Side-chain swaps in a minibinder for a Clostridium nucleotidyltransferase family protein

Target, a nucleotidyltransferase family protein from Clostridium: MLKREDIMEILEELNFPKEHYWVLAGASLVMHGVKNETRDIDLGCSKFLFESLIKNGYKPIVLKNSSRVIRVNEGLEIFEEWNVDNVELINNLPVGSLESIRKHKIKLGREKDLRDIELIDSFLQQK

Starting binder: NYDESAEEYDENSTPIFLEEYAKKSPEKKKLAVKYRKEYAKANIEEYRKKGDKERLARFEEFLALVLEKQ

Structure prediction before any mutation:
């Protein structure tokens, strides 16, 4: 399981251009403090970064909805143009805003996503 | 990572919702209705923009079902 410090170390070592990606899903909730840990890291990125990764030898996977993803390693995936309304800097890393993460999880609608939305809503209420 | 369970729900929203809803406590039922209402509206907006008339009609029907549970 990955804590905030693990996520920070992994992303700083990868050293992808910070203006071209953003942390999403469970890892974003860890960075915001909504969760203590997550299993893996999901990133969104610009088309520019995605194409650069292909040129550097990464193999894209085409999903049923025609979007593309690269599995950078066993615990890290990066999604082409999984866009969010707002990106925040947390510990000098680009992270999707909680409202943006919530919006996407609402659209996905899996039971685990609804449990995460409940956590997000509780977190925002406590502040 | 990414899995296909979100697509399964997209394709089968009504039967999955009804099965899961029946198992929930009254408080959890209320939250489920709230969140599934948001879910249906978000997908209606998306499929209207995409011109996907089949999915649009399906999610409009799903929203009506969710609203009945309010």
């Amino acid at each position: 399981m990955l804590k905030r410090e693990d996520i920070m170390e992994i992303l700083e070592e990868l050293n992808f251009p910070k203006e071209h990606y953003w942390v999403l899903a469970g890892a974003s909730l860890v960075m915001h403090g909504v969760k203590n840990e997550t299993r893996d890291i999901d990133l969104g990125c610009s088309k520019f970064l995605f194409e650069s990764l292909i040129k550097n030898g990464y193999k894209p996977i085409v999903l049923k909805n025609s979007s593309r993803v690269i599995r950078v390693n066993e615990g890290l995936e990066i999604f082409e143009e999984w866009n969010v309304d707002n990106v925040e800097l947390i510990n000098n890393l680009p992270v999707g805003s909680l409202e943006s993460i919530r919006k996407h999880k609402i659209k996905l609608g899996r039971e685990k996503d609804l449990r995460d939305i409940e956590l997000i809503d509780s977190f925002l209420q406590q502040k | 990572n990414y899995d296909e369970s979100a697509e399964e729900y997209d394709e089968n929203s009504t039967p999955i919702f009804l099965e899961e809803y029946a198992k929930k406590s009254p408080e959890k039922k209320k939250l489920a209705v709230k969140y599934r209402k948001e879910y249906a509206k978000a997908n209606i907006e998306e499929y209207r923009k995409k011109g996907d008339k089949e999915r649009l009609a399906r999610f409009e029907e799903f929203l009506a079902l969710v609203l009945e549970k309010q």

All structures here are computed, and every gain, loss or tie is likewise an estimate rather than a measurement.

Round 1 makes the swap Tyr39Phe in the binder's second helix, where the tyrosine rests against the target's Lys107, Leu108 and Gly109. The result is superior to the starting design by the score and becomes the reference. Phenylalanine keeps the same neighbors, which suggests that the ring does the packing and the hydroxyl is a burden, perhaps because it is partly shielded from water without a partner.

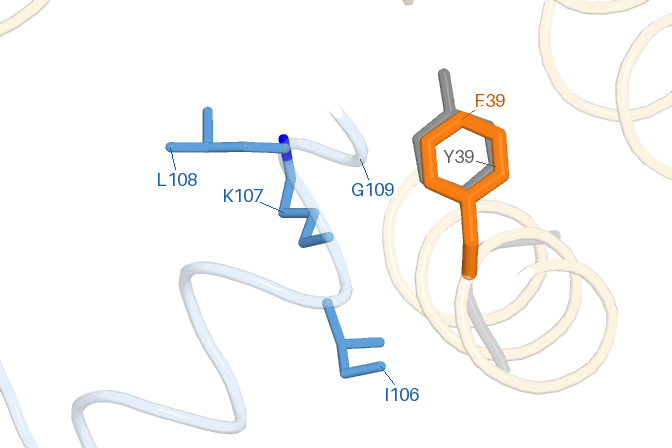
Tyr39Phe beside target Ile106, Lys107, Leu108 and Gly109, with the old side chain in gray, the new one in orange and target residues in blue. These views use one predicted model apiece and draw its polar contacts as dashes; the text goes by what most predictions agree on, which may be fewer bonds.

Round 2 combines Tyr9Lys and Phe39Glu. Tyr9, in the first helix, lies against target Arg110, while Phe39 covers target Lys107 through Gly109. By the score, the pair is far inferior to the reference. The binder docks differently: Lys9 touches target Ser67 and Trp82 and hydrogen-bonds to the Glu80 backbone, and Glu39 meets Lys103 and Ile106. Replacing two packing rings with charges probably undermines the original fit.

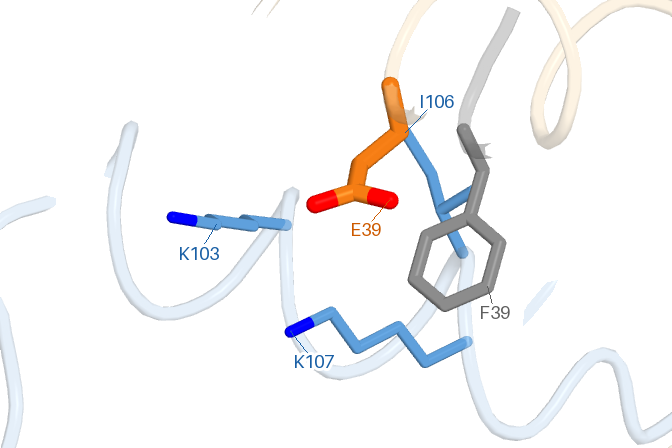
Phe39Glu near target Lys103, Ile106 and Lys107, with the old binder laid onto the new pose.

Round 3 tries Glu20Asp with Lys24Leu. Both old residues face target Glu111, the first-helix Glu20 as a nearby like charge and the loop residue Lys24 as a salt-bridge partner. This design is far inferior by the score. Neither replacement holds a lasting contact, the pose shifts, and binder Arg36 loses its hydrogen bond to the target's Gly109 backbone. Removing a positive charge while keeping a negative one may suit this acidic spot poorly.

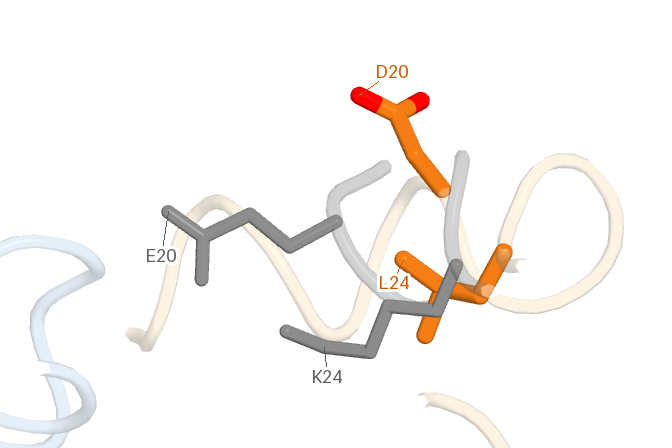
Glu20Asp and Lys24Leu, with the old binder laid onto the new pose and no target residue near enough to draw.

Round 4 changes the binder's N-terminal end with Asn1Gln and Ser5Glu. Asn1 touches target Asp42, and Ser5 only grazes target Arg110. The score rates the pair superior, and both swaps enter the reference. Gln1 now lies on target Trp82 and Glu5 on Arg110, while binder Tyr2 picks up target Asn65 and binder Ala6 picks up Leu108. The longer side chains seem to seat this end more fully, though their separate contributions are unknown.

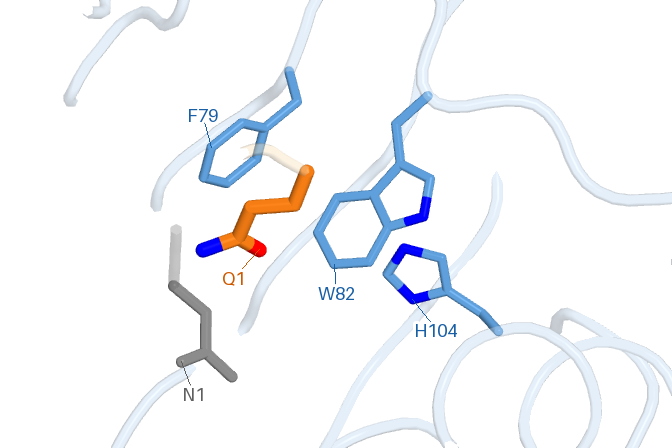
Asn1Gln near target Phe79, Trp82 and His104, with the old binder laid onto the new pose.

Round 5 introduces Glu20Trp and Leu31Phe. In the current reference Glu20 has no consistent partner, and Leu31, in the second helix, leans on target Glu118. The outcome is far inferior by the score. Trp20 packs against target Glu111 and hydrogen-bonds to it, and Phe31 reaches both Leu114 and Glu118. These added contacts do not explain the decline.

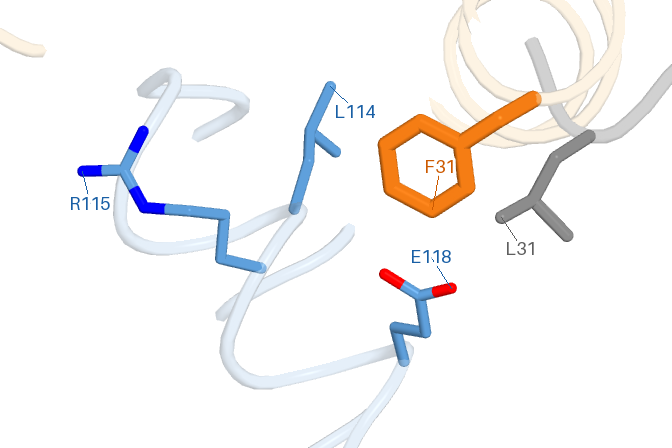
Leu31Phe beside target Leu114, Arg115 and Glu118.

Round 6 pairs Arg36His with Phe39Leu in the second helix. Arg36 hydrogen-bonds to the backbone of target Gly109, and Phe39 spans Lys107 through Gly109. By the score, the variant is far inferior. His36 merely brushes target Leu114, and Leu39 retains only Gly109. Binder Asp3, Ala6 and Tyr9 also lose packing on target Leu108 or Arg110. Histidine likely lacks arginine's reach and leucine the ring's breadth, and either could be costly.

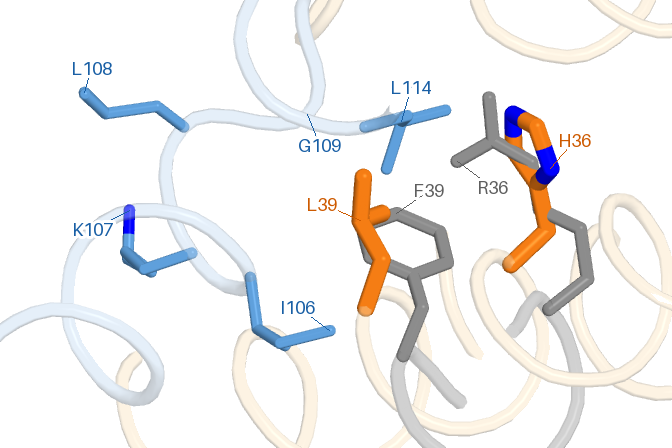
Arg36His and Phe39Leu with target Ile106 through Gly109 and Leu114.

Round 7 tests Phe39Tyr and Asn43Asp. Phe39 sits on the same target patch, and Asn43, a helical turn along, hydrogen-bonds to the backbone of target Lys107. The design comes out far inferior by the score. In a different pose, Tyr39 meets target Lys103 and Ile106, and Asp43 forms a salt bridge with Lys107. Tyrosine was already the less favored ring, and aspartate cannot donate a hydrogen bond to a backbone carbonyl as asparagine can, so both may contribute.

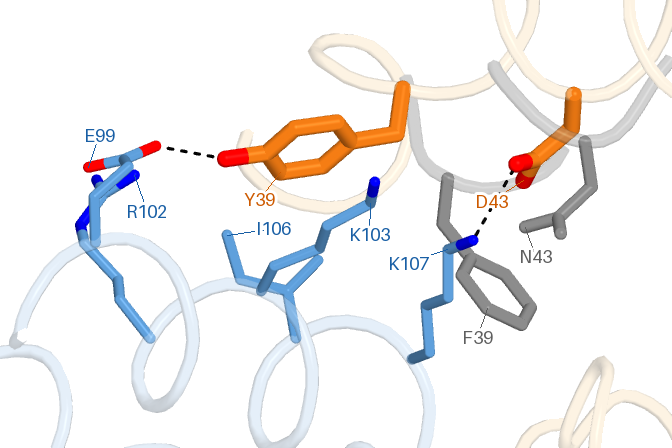
Phe39Tyr and Asn43Asp near target Glu99, Arg102, Lys103, Ile106 and Lys107, with the old binder laid onto the new pose.

Round 8 makes the single swap Ala6Met, at a first-helix position tucked against target Leu108 and Arg110. It is inferior by the score. Methionine keeps only Leu108. Binder Glu5 and Tyr9 come off Arg110 and Tyr2 leaves target Lys64, although binder Glu20 and Arg36 gain contacts with Glu111. The larger side chain probably props the first helix away from the target's loop.

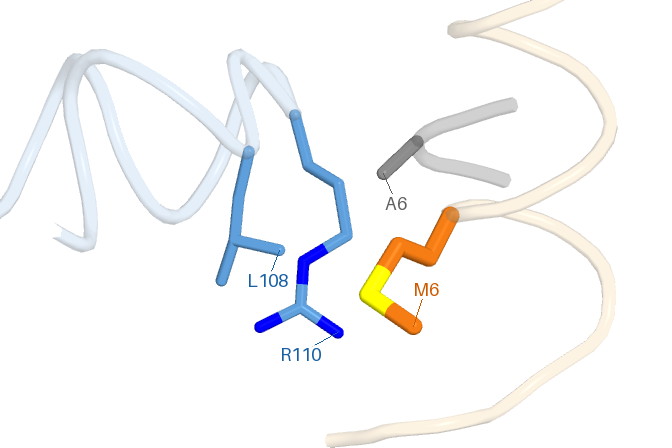
Ala6Met beside target Leu108 and Arg110.

Round 9 applies Phe39Glu alone, replacing the ring that covers target Lys107, Leu108 and Gly109. The score places it far inferior to the reference. Glu39 touches only target Ile106 and Gly109, and the binder's N-terminal contacts reshuffle, with Glu5 gaining a salt bridge to target Lys112 and Glu4 losing one to Lys64. This swap is sufficient for a large drop, presumably because a carboxylate substitutes poorly for a broad nonpolar face.

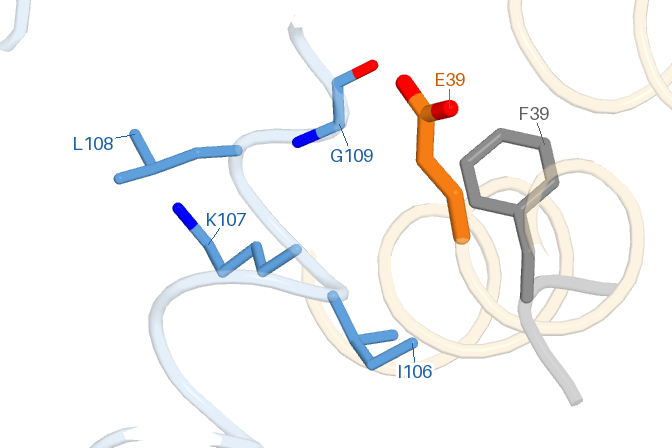
Phe39Glu with target Ile106, Lys107, Leu108 and Gly109.

Round 10 tries Gln1Asp, where the binder's terminal glutamine rests on target Trp82. The variant is inferior by the score. Asp1 still touches Trp82 and adds a salt bridge to target Arg110, but it also sits near the negative Asp113. Binder Tyr2 loses target Lys64, and Ala6 loses Leu108. Repulsion and poorer seating may together outweigh the new ion pair.

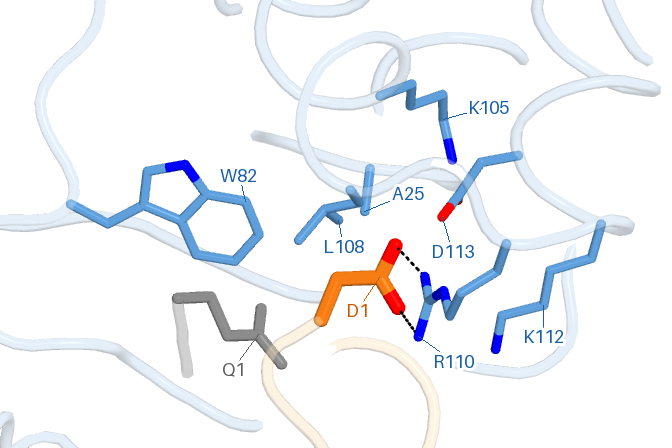
Gln1Asp among target residues including Trp82, Arg110, Lys112 and Asp113, with the old binder laid onto the new pose.

Round 11 brings Glu38Met and Glu46Gln to the second helix. Glu38 forms a salt bridge with target Arg102 and touches Ile106, while Glu46 lies along target Lys107 and pairs with its charge. By the score, this combination is far inferior. Met38 keeps just Ile106, Gln46 holds Lys107 through packing and a hydrogen bond, and binder Tyr2 and Asp3 each lose some packing. Giving up both salt bridges to this basic helix is the likely cause.

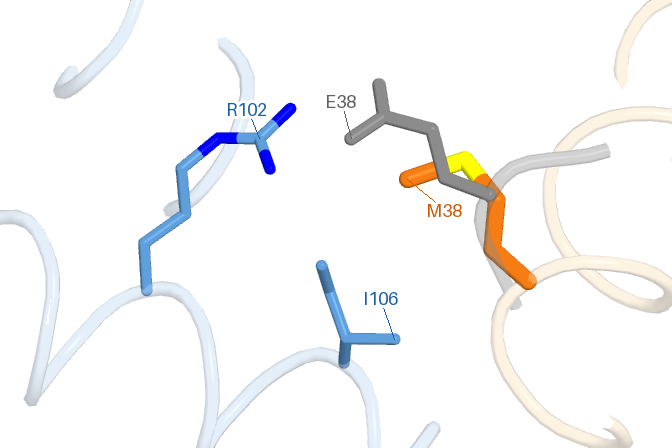
Glu38Met beside target Arg102 and Ile106.

Round 12 combines Ala32Tyr in the second helix with Lys53Thr in the third. Neither old residue has a regular contact with the target. The design is superior by the score, and the reference takes on both swaps. Tyr32 packs against target Glu111 and Leu114 and hydrogen-bonds to Glu111, which also gains a salt bridge from binder Arg36. Binder Tyr2 and Glu4 lose their contacts with target Asn65 and Lys64, respectively. Since Thr53 stays clear of the target, the tyrosine is the likelier source of the gain.

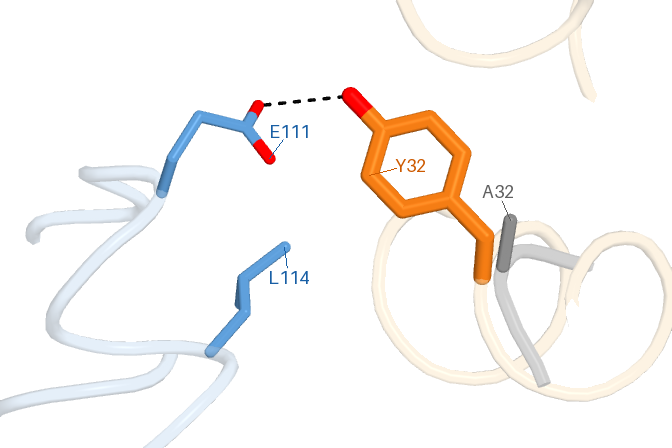
Ala32Tyr beside target Glu111 and Leu114.

Round 13 tests Glu46Asn, replacing the binder glutamate that packs and forms a salt bridge with target Lys107. The score is about level, and the reference keeps Glu46. Asn46 still lies against the lysine and now hydrogen-bonds to it. A neutral polar partner appears adequate here, which points toward Glu38Met as the costlier swap in round 11, without isolating it.

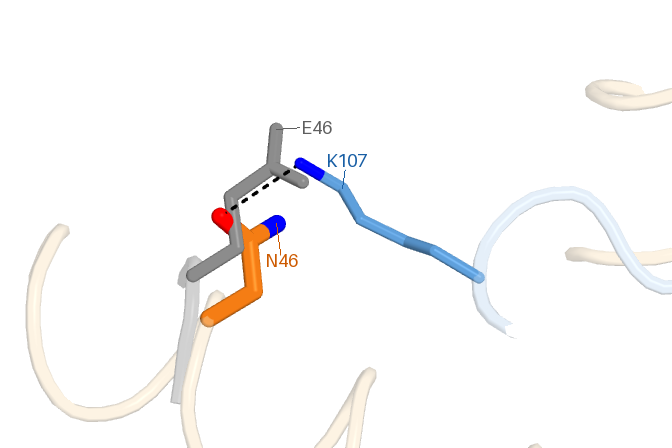
Glu46Asn beside target Lys107.

Round 14 makes the swap Glu20Gln. In this reference, binder Glu20 presses against target Glu111, bringing two negative charges together. The variant is superior by the score and becomes the new reference. Gln20 preserves the contact, while binder Tyr2 regains target Asn65 and Ala42 leaves Lys107. The amide probably helps by removing the repulsion with almost no change in shape, something neither aspartate nor tryptophan offers.

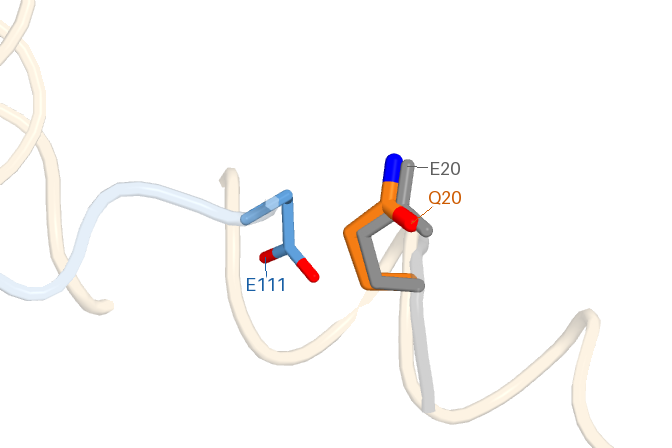
Glu20Gln beside target Glu111.

Round 15 joins Tyr32His to Arg36Glu. Binder Tyr32 covers target Glu111 and Leu114 and hydrogen-bonds to the former, and Arg36 engages both Glu111 and the Gly109 backbone. By the score, the pair is inferior. His32 only skims Leu114, and Glu36 packs there without either of arginine's polar links. New salt bridges, from binder Lys24 to target Glu111 and from binder Glu5 to Arg110 and Lys112, apparently fall short of replacing the lost network.

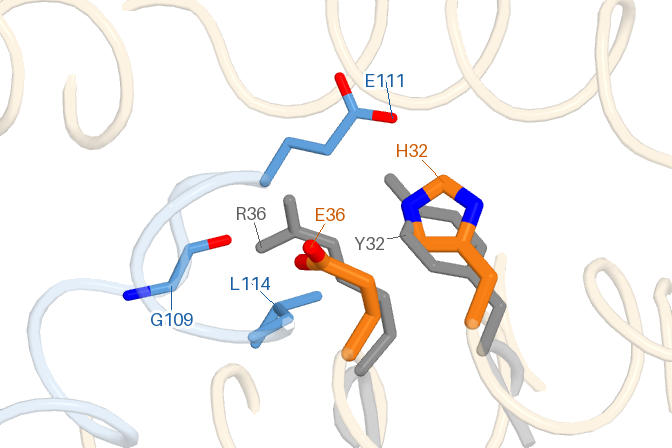
Tyr32His and Arg36Glu with target Gly109, Glu111 and Leu114.

Round 16 tries Glu4Ala and Glu5Arg in the first helix. Glu4 has only glancing contact with target Lys64, and Glu5 lies on target Arg110. The result is inferior by the score. Neither new residue keeps a partner, and binder Gln1 and Ala6 lose target Trp82 and Leu108, while Tyr2 trades Asn65 for Phe79. Making this end more positive plausibly works against the target's basic loops.

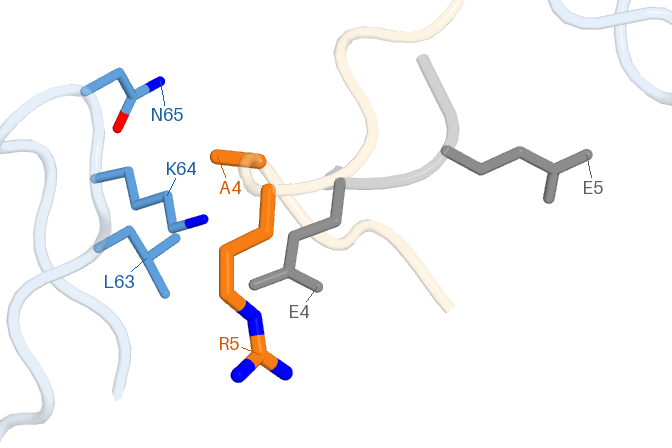
Glu4Ala and Glu5Arg near target Leu63, Lys64 and Asn65, with the old binder laid onto the new pose.

Round 17 makes Tyr32Ser on its own, exchanging the residue that packs against target Glu111 and Leu114 and hydrogen-bonds to Glu111. The score rates it far inferior. Ser32 makes no sustained contact, and binder Tyr9 loses Glu111, although Lys24 gains a salt bridge there. A hydroxyl seems of little use without the ring that carries it to the target.

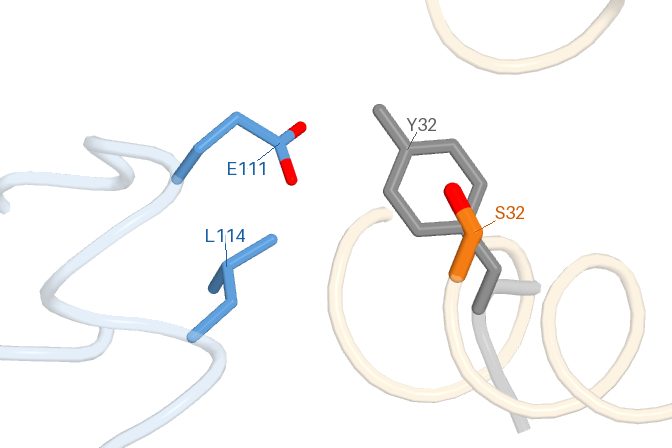
Tyr32Ser with target Glu111 and Leu114.

Round 18 tests Tyr32Arg, again replacing the binder's ring and hydroxyl at target Glu111 and Leu114. This variant is far inferior by the score. Arg32 forms a salt bridge with Glu111 but does not reproduce the packing on either residue. Complementary charge appears insufficient where tyrosine supplies both a flat surface and a hydrogen bond.

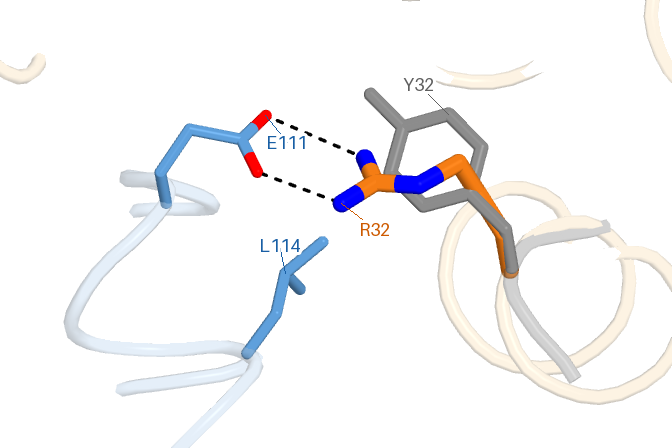
Tyr32Arg beside target Glu111 and Leu114.

The best design overall is the reference from round 14, carrying Asn1Gln, Ser5Glu, Glu20Gln, Ala32Tyr, Tyr39Phe and Lys53Thr. It is far superior to the start by the score, and its interface is predicted with confidence.

Its sequence: QYDEEAEEYDENSTPIFLEQYAKKSPEKKKLYVKYRKEFAKANIEEYRKKGDTERLARFEEFLALVLEKQ

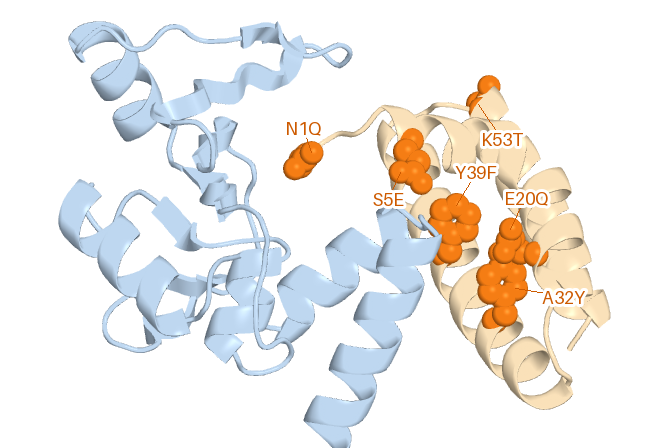
The whole final complex, with the target in pale blue, the binder in pale orange and the side chains that differ from the start as orange spheres.

The predictions favor a binder whose second helix sets two aromatic rings on either side of the target's Gly109–Arg110 loop. Phenylalanine at binder position 39 covers target Lys107 through Gly109, and tyrosine at 32 covers Glu111 and Leu114 while donating a hydrogen bond. Around them, the favored design keeps Arg36 and Asn43 for hydrogen bonds to the target's backbone, and Glu38 opposite target Arg102, although these three were changed only in paired swaps. Binder Tyr35, which packs on target Leu114, Ile117 and Glu118 and hydrogen-bonds to Asp121, is part of the modelled interface but remains untested. Position 46 accepts glutamate or asparagine beside target Lys107.

Toward the binder's N-terminus, the predictions prefer neutral glutamine at 20 beside target Glu111, a small alanine at 6 against Leu108 and Arg110, and glutamine at 1 on Trp82, with Asp3, Glu5 and Tyr9 gathered around Arg110. They disfavor bulk at 6, negative charge at 1 or 20, a more positive start to the first helix, and small or charged replacements for the rings at 32 and 39. On this target, a new salt bridge is not expected to make up for lost packing.